Side-chain swaps in a nanobody against a stress responsive A/B barrel protein

The target is a stress responsive A/B barrel domain-containing protein, possibly just one domain of it. The site is mostly helical, with neighbouring strand and loop residues. Every structure and every effect on binding described here comes from computation rather than experiment.

Target sequence: MITHIVFFKLMDRSSRNIEKARDVLLSMSGKIPQLRHLEVGVDVLRSERSYDLALVTKFDSLEDLQAYQAHPVHVDVTKYIASVIESAVAVDYESEI

Starting nanobody: EVQLVESGGGLVQAGGSLRLSCAASGFTISGLTMTWYRQAPGKEREWVAAITYDDDTMYADSVKGRFTISRDNSKNTVYLQMNSLKPEDTAVYYCNVRRFGPDFEFDEYWGQGTQVTVSS

Structure prediction before any mutation:
Amino acid sequence: MITHIVFFKLMDRSSRNIEKARDVLLSMSGKIPQLRHLEVGVDVLRSERSYDLALVTKFDSLEDLQAYQAHPVHVDVTKYIASVIESAVAVDYESEI
Amino acid sequence: EVQLVESGGGLVQAGGSLRLSCAASGFTISGLTMTWYRQAPGKEREWVAAITYDDDTMYADSVKGRFTISRDNSKNTVYLQMNSLKPEDTAVYYCNVRRFGPDFEFDEYWGQGTQVTVSS
């Protein structure tokens, strides 16, 4: 099992824009066969080092992660998200579940 | 070769207007997000305005109602119309493009900048 985590910081960090970005990420739910788990969290601590959103996704393999990344639904979501973020960072790791 | 060339900067009195242009070469701007940033001496670069891949526009609070971003795909050029200019708008203005990759990744390209100076 591969866990793929991405943190996003938005250009415009208003609650409205954060919620819209969250909804766009969640719109992938049920549309991508390789996507085993989808969680989108809005940061609640709002500290100096905090980002705005976390995306947590799970896949059976690195091959399935690559298929997800190339999927047309994901590509459309990427176009929107990459237009509104200041930055993103990611971690990818093997997990039992 | 990917290039962005800004022009249209200059000296203007407060309350005046300028129109900045950002001419792109080596790629087509249609379907890409284009952004204007600015940097005043001794300050961090700040985001000013963006026109998204699908032509939505966004503005920093400090410029809303005064600045308008637009593009002309036939000229491969992005514009920033700056009205009601204030001395606080004095900065070097940079054009930026994002070319999207997989998984929310993007490459960024920057122009060399054009100076805008607003005198009181």

Numbering runs sequentially along each chain, without an antibody scheme. Each trial is compared with the parent sequence, meaning the best design so far.

Trial 1 combines Y53E, R98F and F104Y. In the binder, Y53 of CDR2 lies against target K79 and Y80. In CDR3, R98 hydrogen-bonds to the backbone of target A82 and I85, and F104 fills a largely hydrophobic pocket of target V6, F8, L25, L55, H74, V77, T78 and I81. The variant is a much poorer predicted binder, with no reliable placement on the target. Lost packing, lost hydrogen bonds or a buried hydroxyl could each contribute.

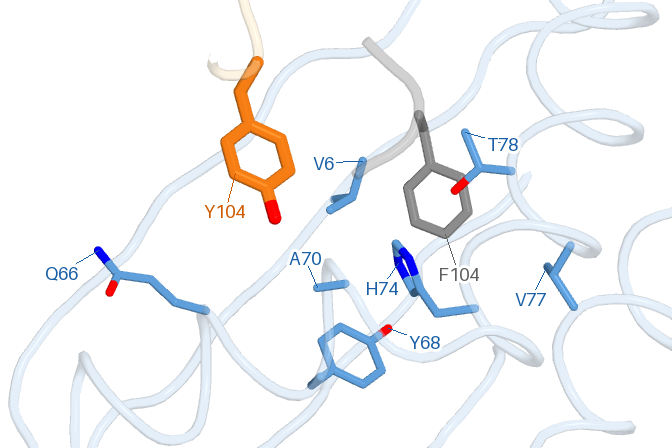
F104Y laid onto the parent's pose near target V6, H74, V77 and T78, with the old side chain gray, the new one orange and target residues blue. These views use one predicted model apiece and draw its polar contacts as dashes; a bond that most other predictions lack is treated as absent in the text.

Trial 2 is F106L, at a CDR3 residue resting on target I85. This gives a much poorer predicted binder, and its pose is uncertain. Leucine is still hydrophobic, so the ring's size or flat shape probably matters.

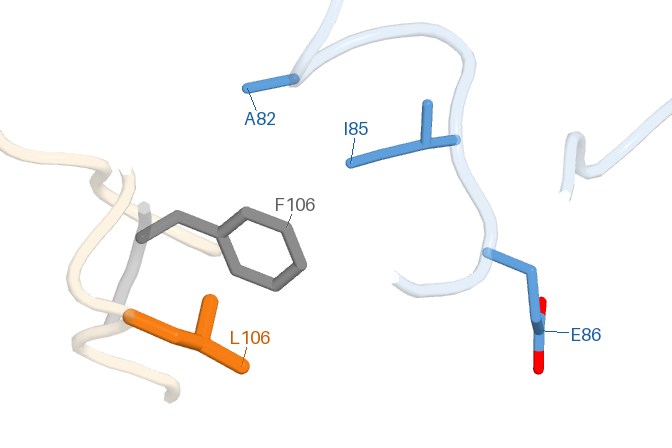
F106L laid onto the parent's pose beside target A82, I85 and E86.

Trial 3, Y53S, removes the ring lying against target K79 and Y80. The result is a poorer predicted binder. Serine makes no lasting contact, and binder T33 loses its hydrogen bond to target S83. The short side chain likely cannot reach the helix.

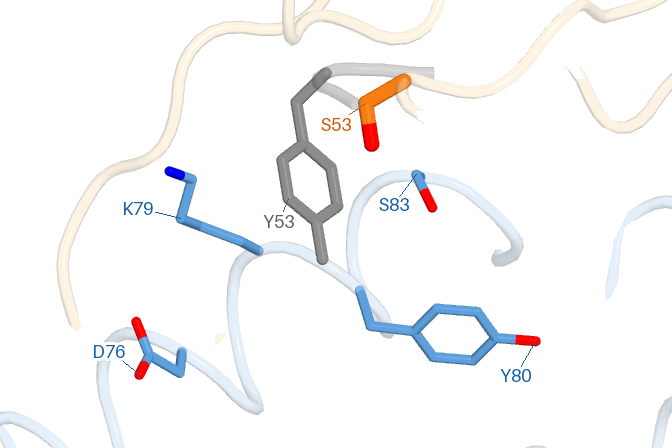
Y53S with target D76, K79, Y80 and S83.

Trial 4 is G101L, at a CDR3 glycine that only grazes target T78. The variant is a better predicted binder and becomes the parent sequence. Leucine also just grazes T78, while binder F106 gains packing on target A82 and binder D103 stops packing on target H4. The benefit may be indirect, since replacing glycine restricts a loop's flexibility.

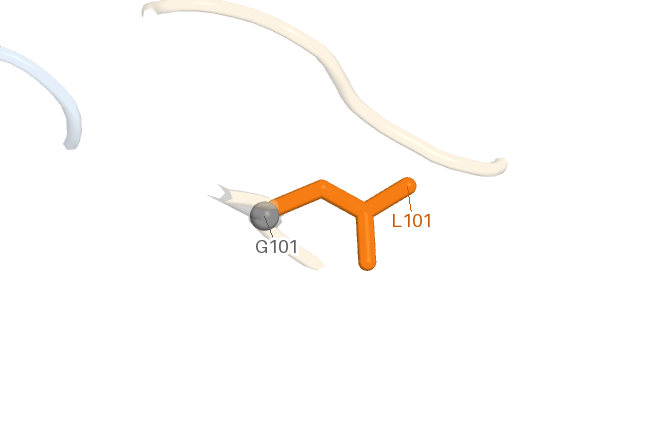
G101L, with no target residue close enough to be drawn.

Trial 5 makes the CDR2 swap T52I, where threonine sits against target S83. A better predicted binder results, and I52 is carried forward alongside L101. Isoleucine keeps the S83 contact and reaches target Y80. It branches like threonine but is longer and nonpolar, which plausibly suits the aromatic neighbour.

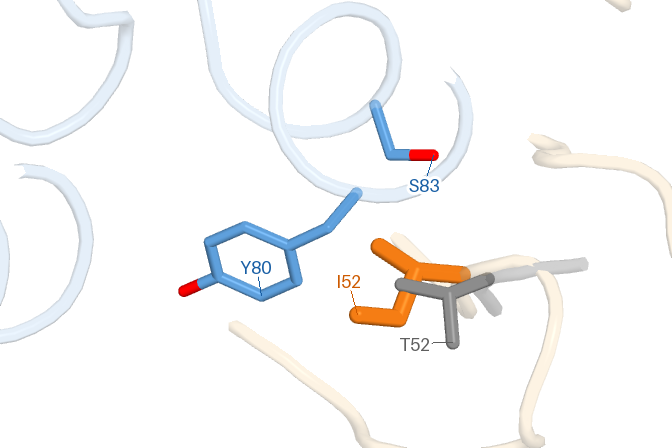
T52I with target Y80 and S83.

Trial 6 brings together L32A, M34S and F100P. Neither L32 nor M34, both in CDR1, holds a target contact, while F100 in CDR3 covers target K79 and A82. Together they make a poorer predicted binder. Proline retains only K79, binder T33 loses its bond to target S83, and binder F106 leaves target A82. Shrinking the CDR1 residues may disturb the loop's support, but no swap is isolated.

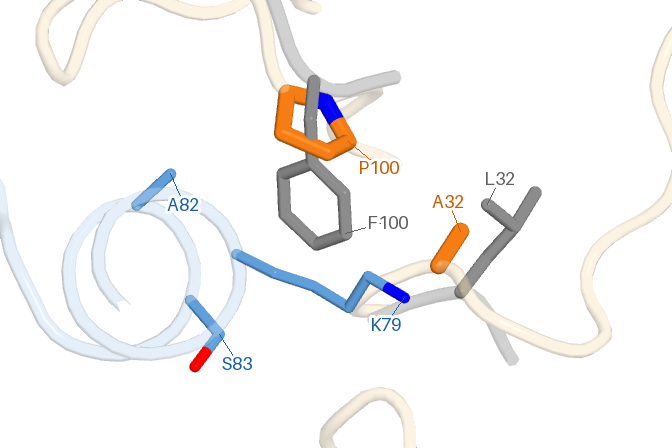
F100P and L32A with target K79, A82 and S83.

Trial 7, F106G, strips away the side chain now touching target A82 and I85. The design is a much poorer predicted binder and cannot be placed with confidence. As with leucine, the likely problem is the missing ring on this nonpolar patch.

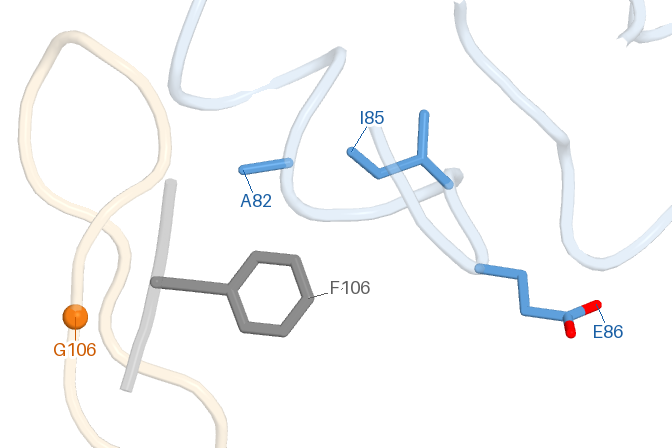
F106G laid onto the parent's pose near target A82, I85 and E86.

Trial 8 combines I52L, F100Y and F106I. Binder I52 touches target Y80 and S83, F100 touches K79 and A82, and F106 touches A82 and I85. Though conservative, the swaps yield a much poorer predicted binder. L52 keeps only S83, Y100 shifts to target T78, and I106 keeps only I85. Hydrogen bonds from binder T33 to target S83 and from binder R98 to target A82 disappear. The earlier swaps at 106 make F106I a suspect, without proving it responsible.

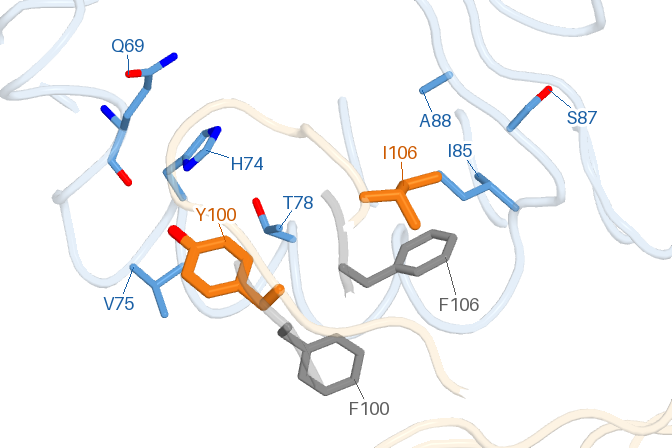
F100Y and F106I with target residues including H74, T78, I85 and A88.

Trial 9 introduces Y59E, D103E and E105N. Binder Y59 and E105 only brush target D12 and A82 respectively, while D103 hydrogen-bonds to target H4 and packs against Q69. This is a much poorer predicted binder. E59 still brushes D12, but E103 and N105 hold no contact. Binder R98 trades target A82 for E86, and binder K64 approaches target R16, a like charge. The lost H4 bond and charge repulsion may both count.

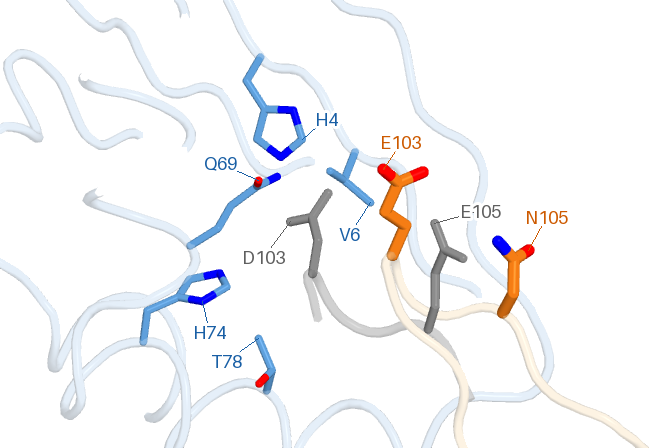
D103E and E105N with target H4, V6, Q69, H74 and T78.

Trial 10 is F104I, replacing the ring in the pocket around target V6, F8 and L55. It produces a much poorer predicted binder with no dependable pose. A shorter, branched side chain probably cannot fill the cavity as phenylalanine does.

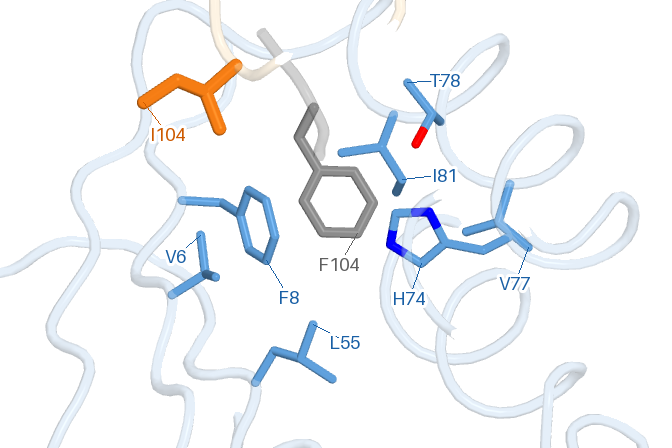
F104I laid onto the parent's pose among target V6, F8, L55, H74 and I81.

Trial 11 joins R98K, F100P and D103E. Binder R98 bonds to the backbone of target A82 and I85, F100 covers K79 and A82, and D103 meets H4 and Q69. The combination is a much poorer predicted binder. K98 only skims the target, P100 loses contact, and E103 bonds to Q69 instead of H4, although binder Y37 gains a bond to target E86. Lysine may be unable to bridge backbone carbonyls as arginine's broad tip can, but its effect is not separated from the others.

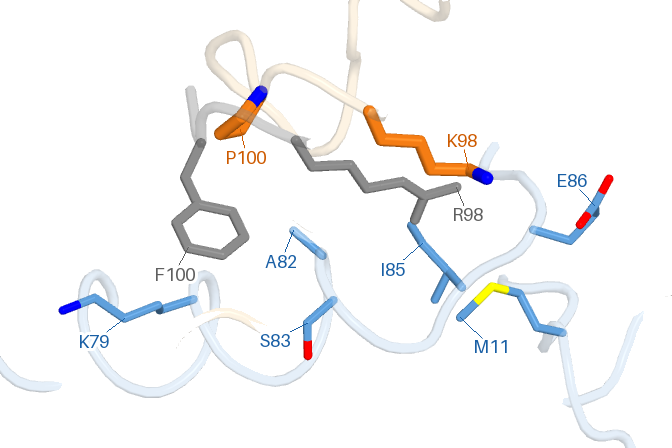
R98K and F100P with target K79, A82, I85 and E86.

Trial 12 tests F100P, F104Y and F106S, changing the rings on target K79 and A82, in the pocket, and on target A82 and I85. What emerges is a much poorer predicted binder. Y104 bonds to target H74 and touches F8, T78 and I81, but misses V6, L25, L55 and V77. P100 and S106 hold no contact, and binder R98 loses its backbone bonds. The new hydrogen bond apparently cannot repay these combined losses.

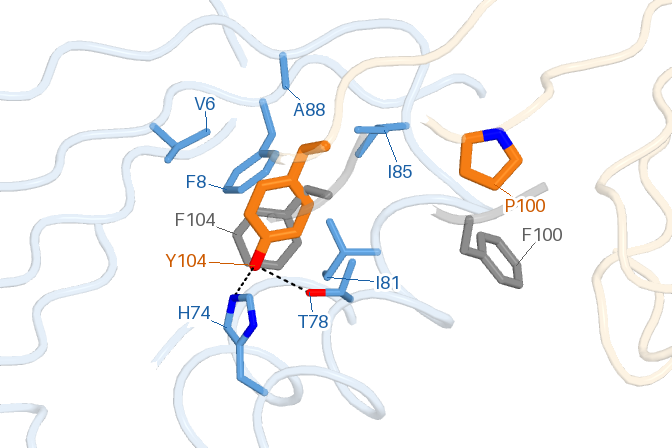
F104Y and F100P with target V6, F8, H74, T78 and I81.

Trial 13, D103G, removes the side chain that meets target H4 and Q69. The variant is a poorer predicted binder. Glycine makes only glancing contacts, and binder F104 loses target V6, suggesting that aspartate helps seat the neighbouring ring.

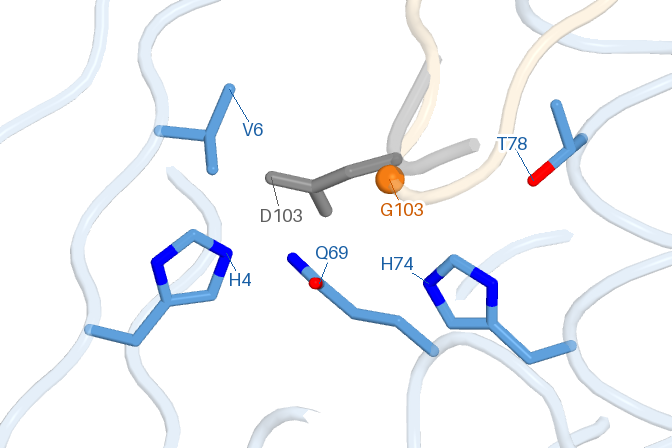
D103G with target H4, V6, Q69, H74 and T78.

Trial 14 is T33H, at the CDR1 residue that packs against and hydrogen-bonds to target S83. Histidine makes this a poorer predicted binder. It still touches S83 and bonds to its backbone, but binder I52 and Y53 both leave target Y80, and binder R98 exchanges target A82 for E86. The bulkier ring seems to shift its neighbours.

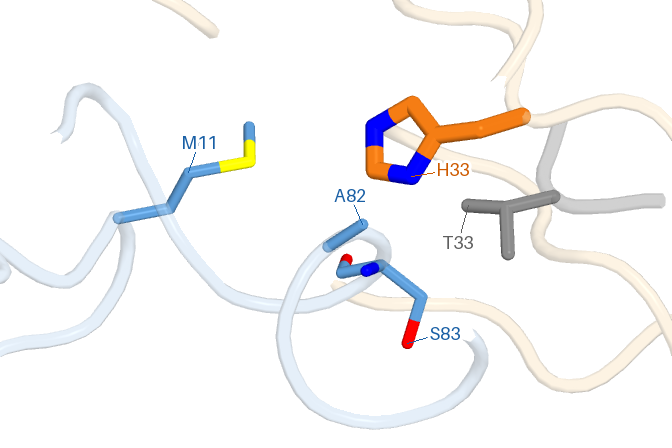
T33H with target M11, A82 and S83.

Trial 15 tests D103E alone, lengthening the acid that meets target H4 and Q69. The outcome is a much poorer predicted binder. Glutamate bonds to Q69 instead of H4, binder R98 and F106 lose target A82, and binder T33 loses its bond to target S83. With charge unchanged, the extra length probably displaces the loop. This swap could account for much of trials 9 and 11.

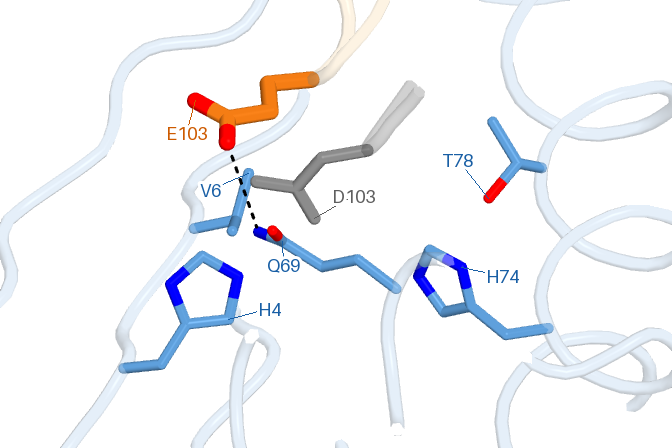
D103E with target H4, V6, Q69, H74 and T78.

Trial 16, T33N, again replaces the threonine bonded to target S83. It leaves a much poorer predicted binder. Asparagine touches S83 without a hydrogen bond, binder I52 loses target Y80, and binder R98 and F100 lose target A82. Since histidine forms a bond and is also poorer, threonine's compact shape may matter more than bonding alone.

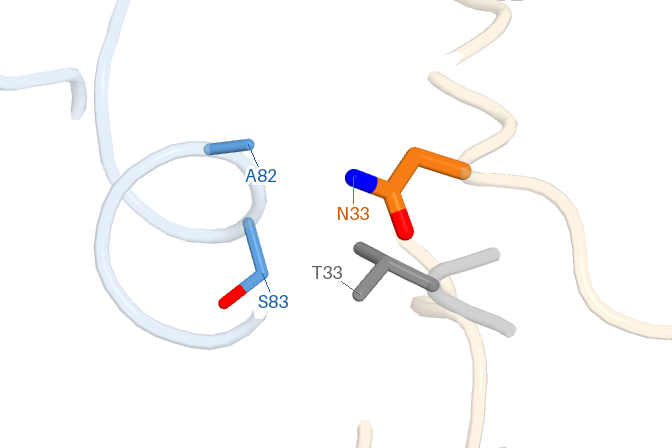
T33N with target A82 and S83.

Trial 17 is D103I, putting a nonpolar side chain where aspartate meets target H4 and Q69. The design comes out a much poorer predicted binder, without a trustworthy pose. Isoleucine cannot supply the side-chain bond to H4, and its bulk may crowd this polar spot.

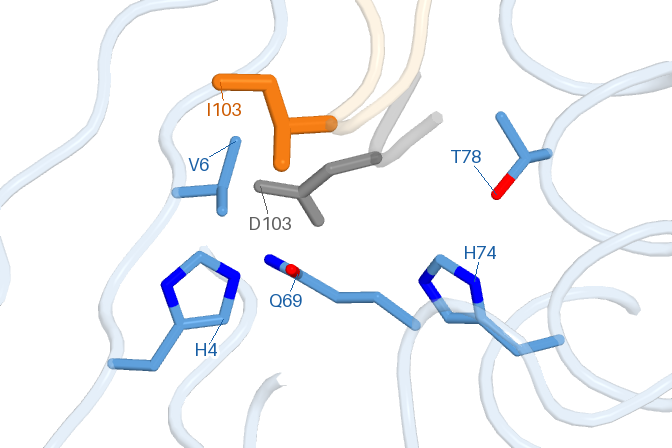
D103I with target H4, V6, Q69, H74 and T78.

Trial 18 combines M34S, D54G and F100P. Binder M34 and D54, the latter in CDR2, hold no target contact, and F100 covers target K79 and A82. The variant is a better predicted binder, and all three swaps are kept. P100 retains K79, while S34 and G54 stay off the target. Binder I52 moves from target Y80 to V84, binder M58 moves from V84 to target M11, and the backbone of binder Y53 bonds to target S83 as T33's bond is lost. Trial 6 had the same parent sequence, with L32A in place of D54G. Glycine may therefore let CDR2 settle differently, or L32 may be worth keeping, but no single swap can take the credit.

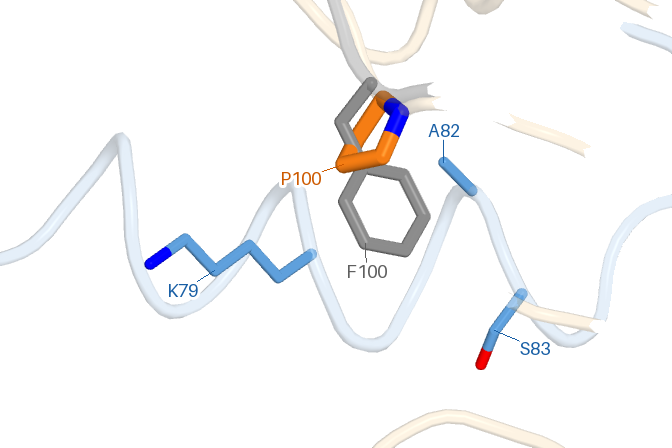
F100P with target K79, A82 and S83.

The best design overall carries M34S, T52I, D54G, F100P and G101L. It is a much better predicted binder than the start, with a confidently modelled interface.

Final nanobody: EVQLVESGGGLVQAGGSLRLSCAASGFTISGLTSTWYRQAPGKEREWVAAIIYGDDTMYADSVKGRFTISRDNSKNTVYLQMNSLKPEDTAVYYCNVRRPLPDFEFDEYWGQGTQVTVSS

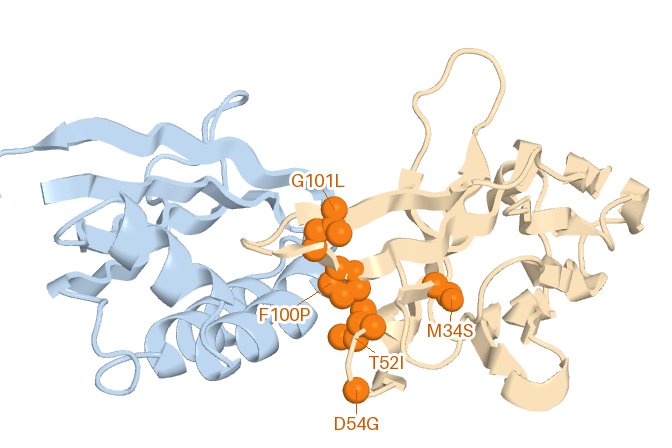
The final complex, with the target pale blue, the binder pale orange and side chains that differ from the start as orange spheres.

Against this target, the predictions favor a firmly seated CDR3. That means phenylalanine at binder 104 in the pocket around target V6, F8, L55 and I81, another at 106 over target A82 and I85, and a short aspartate at 103 bonding to target H4 and Q69. Arginine at 98 supplies bonds to the backbone of target A82 and I85, though it is never swapped alone. Leucine is preferred to glycine at 101, and proline can fit at 100, depending on the accompanying swaps.

Along the target helix, the predictions favor compact threonine at binder 33 and isoleucine at 52 beside target S83, with tyrosine at 53 against target K79 and Y80. Binder W47 and M58, both untested, cover target M11 and D12. The changes to avoid are losing the ring at 53, 104 or 106, putting histidine or asparagine at 33, and making 103 longer, nonpolar or glycine. Even swaps that preserve charge or hydrophobicity can give much poorer predicted binders here when they alter shape.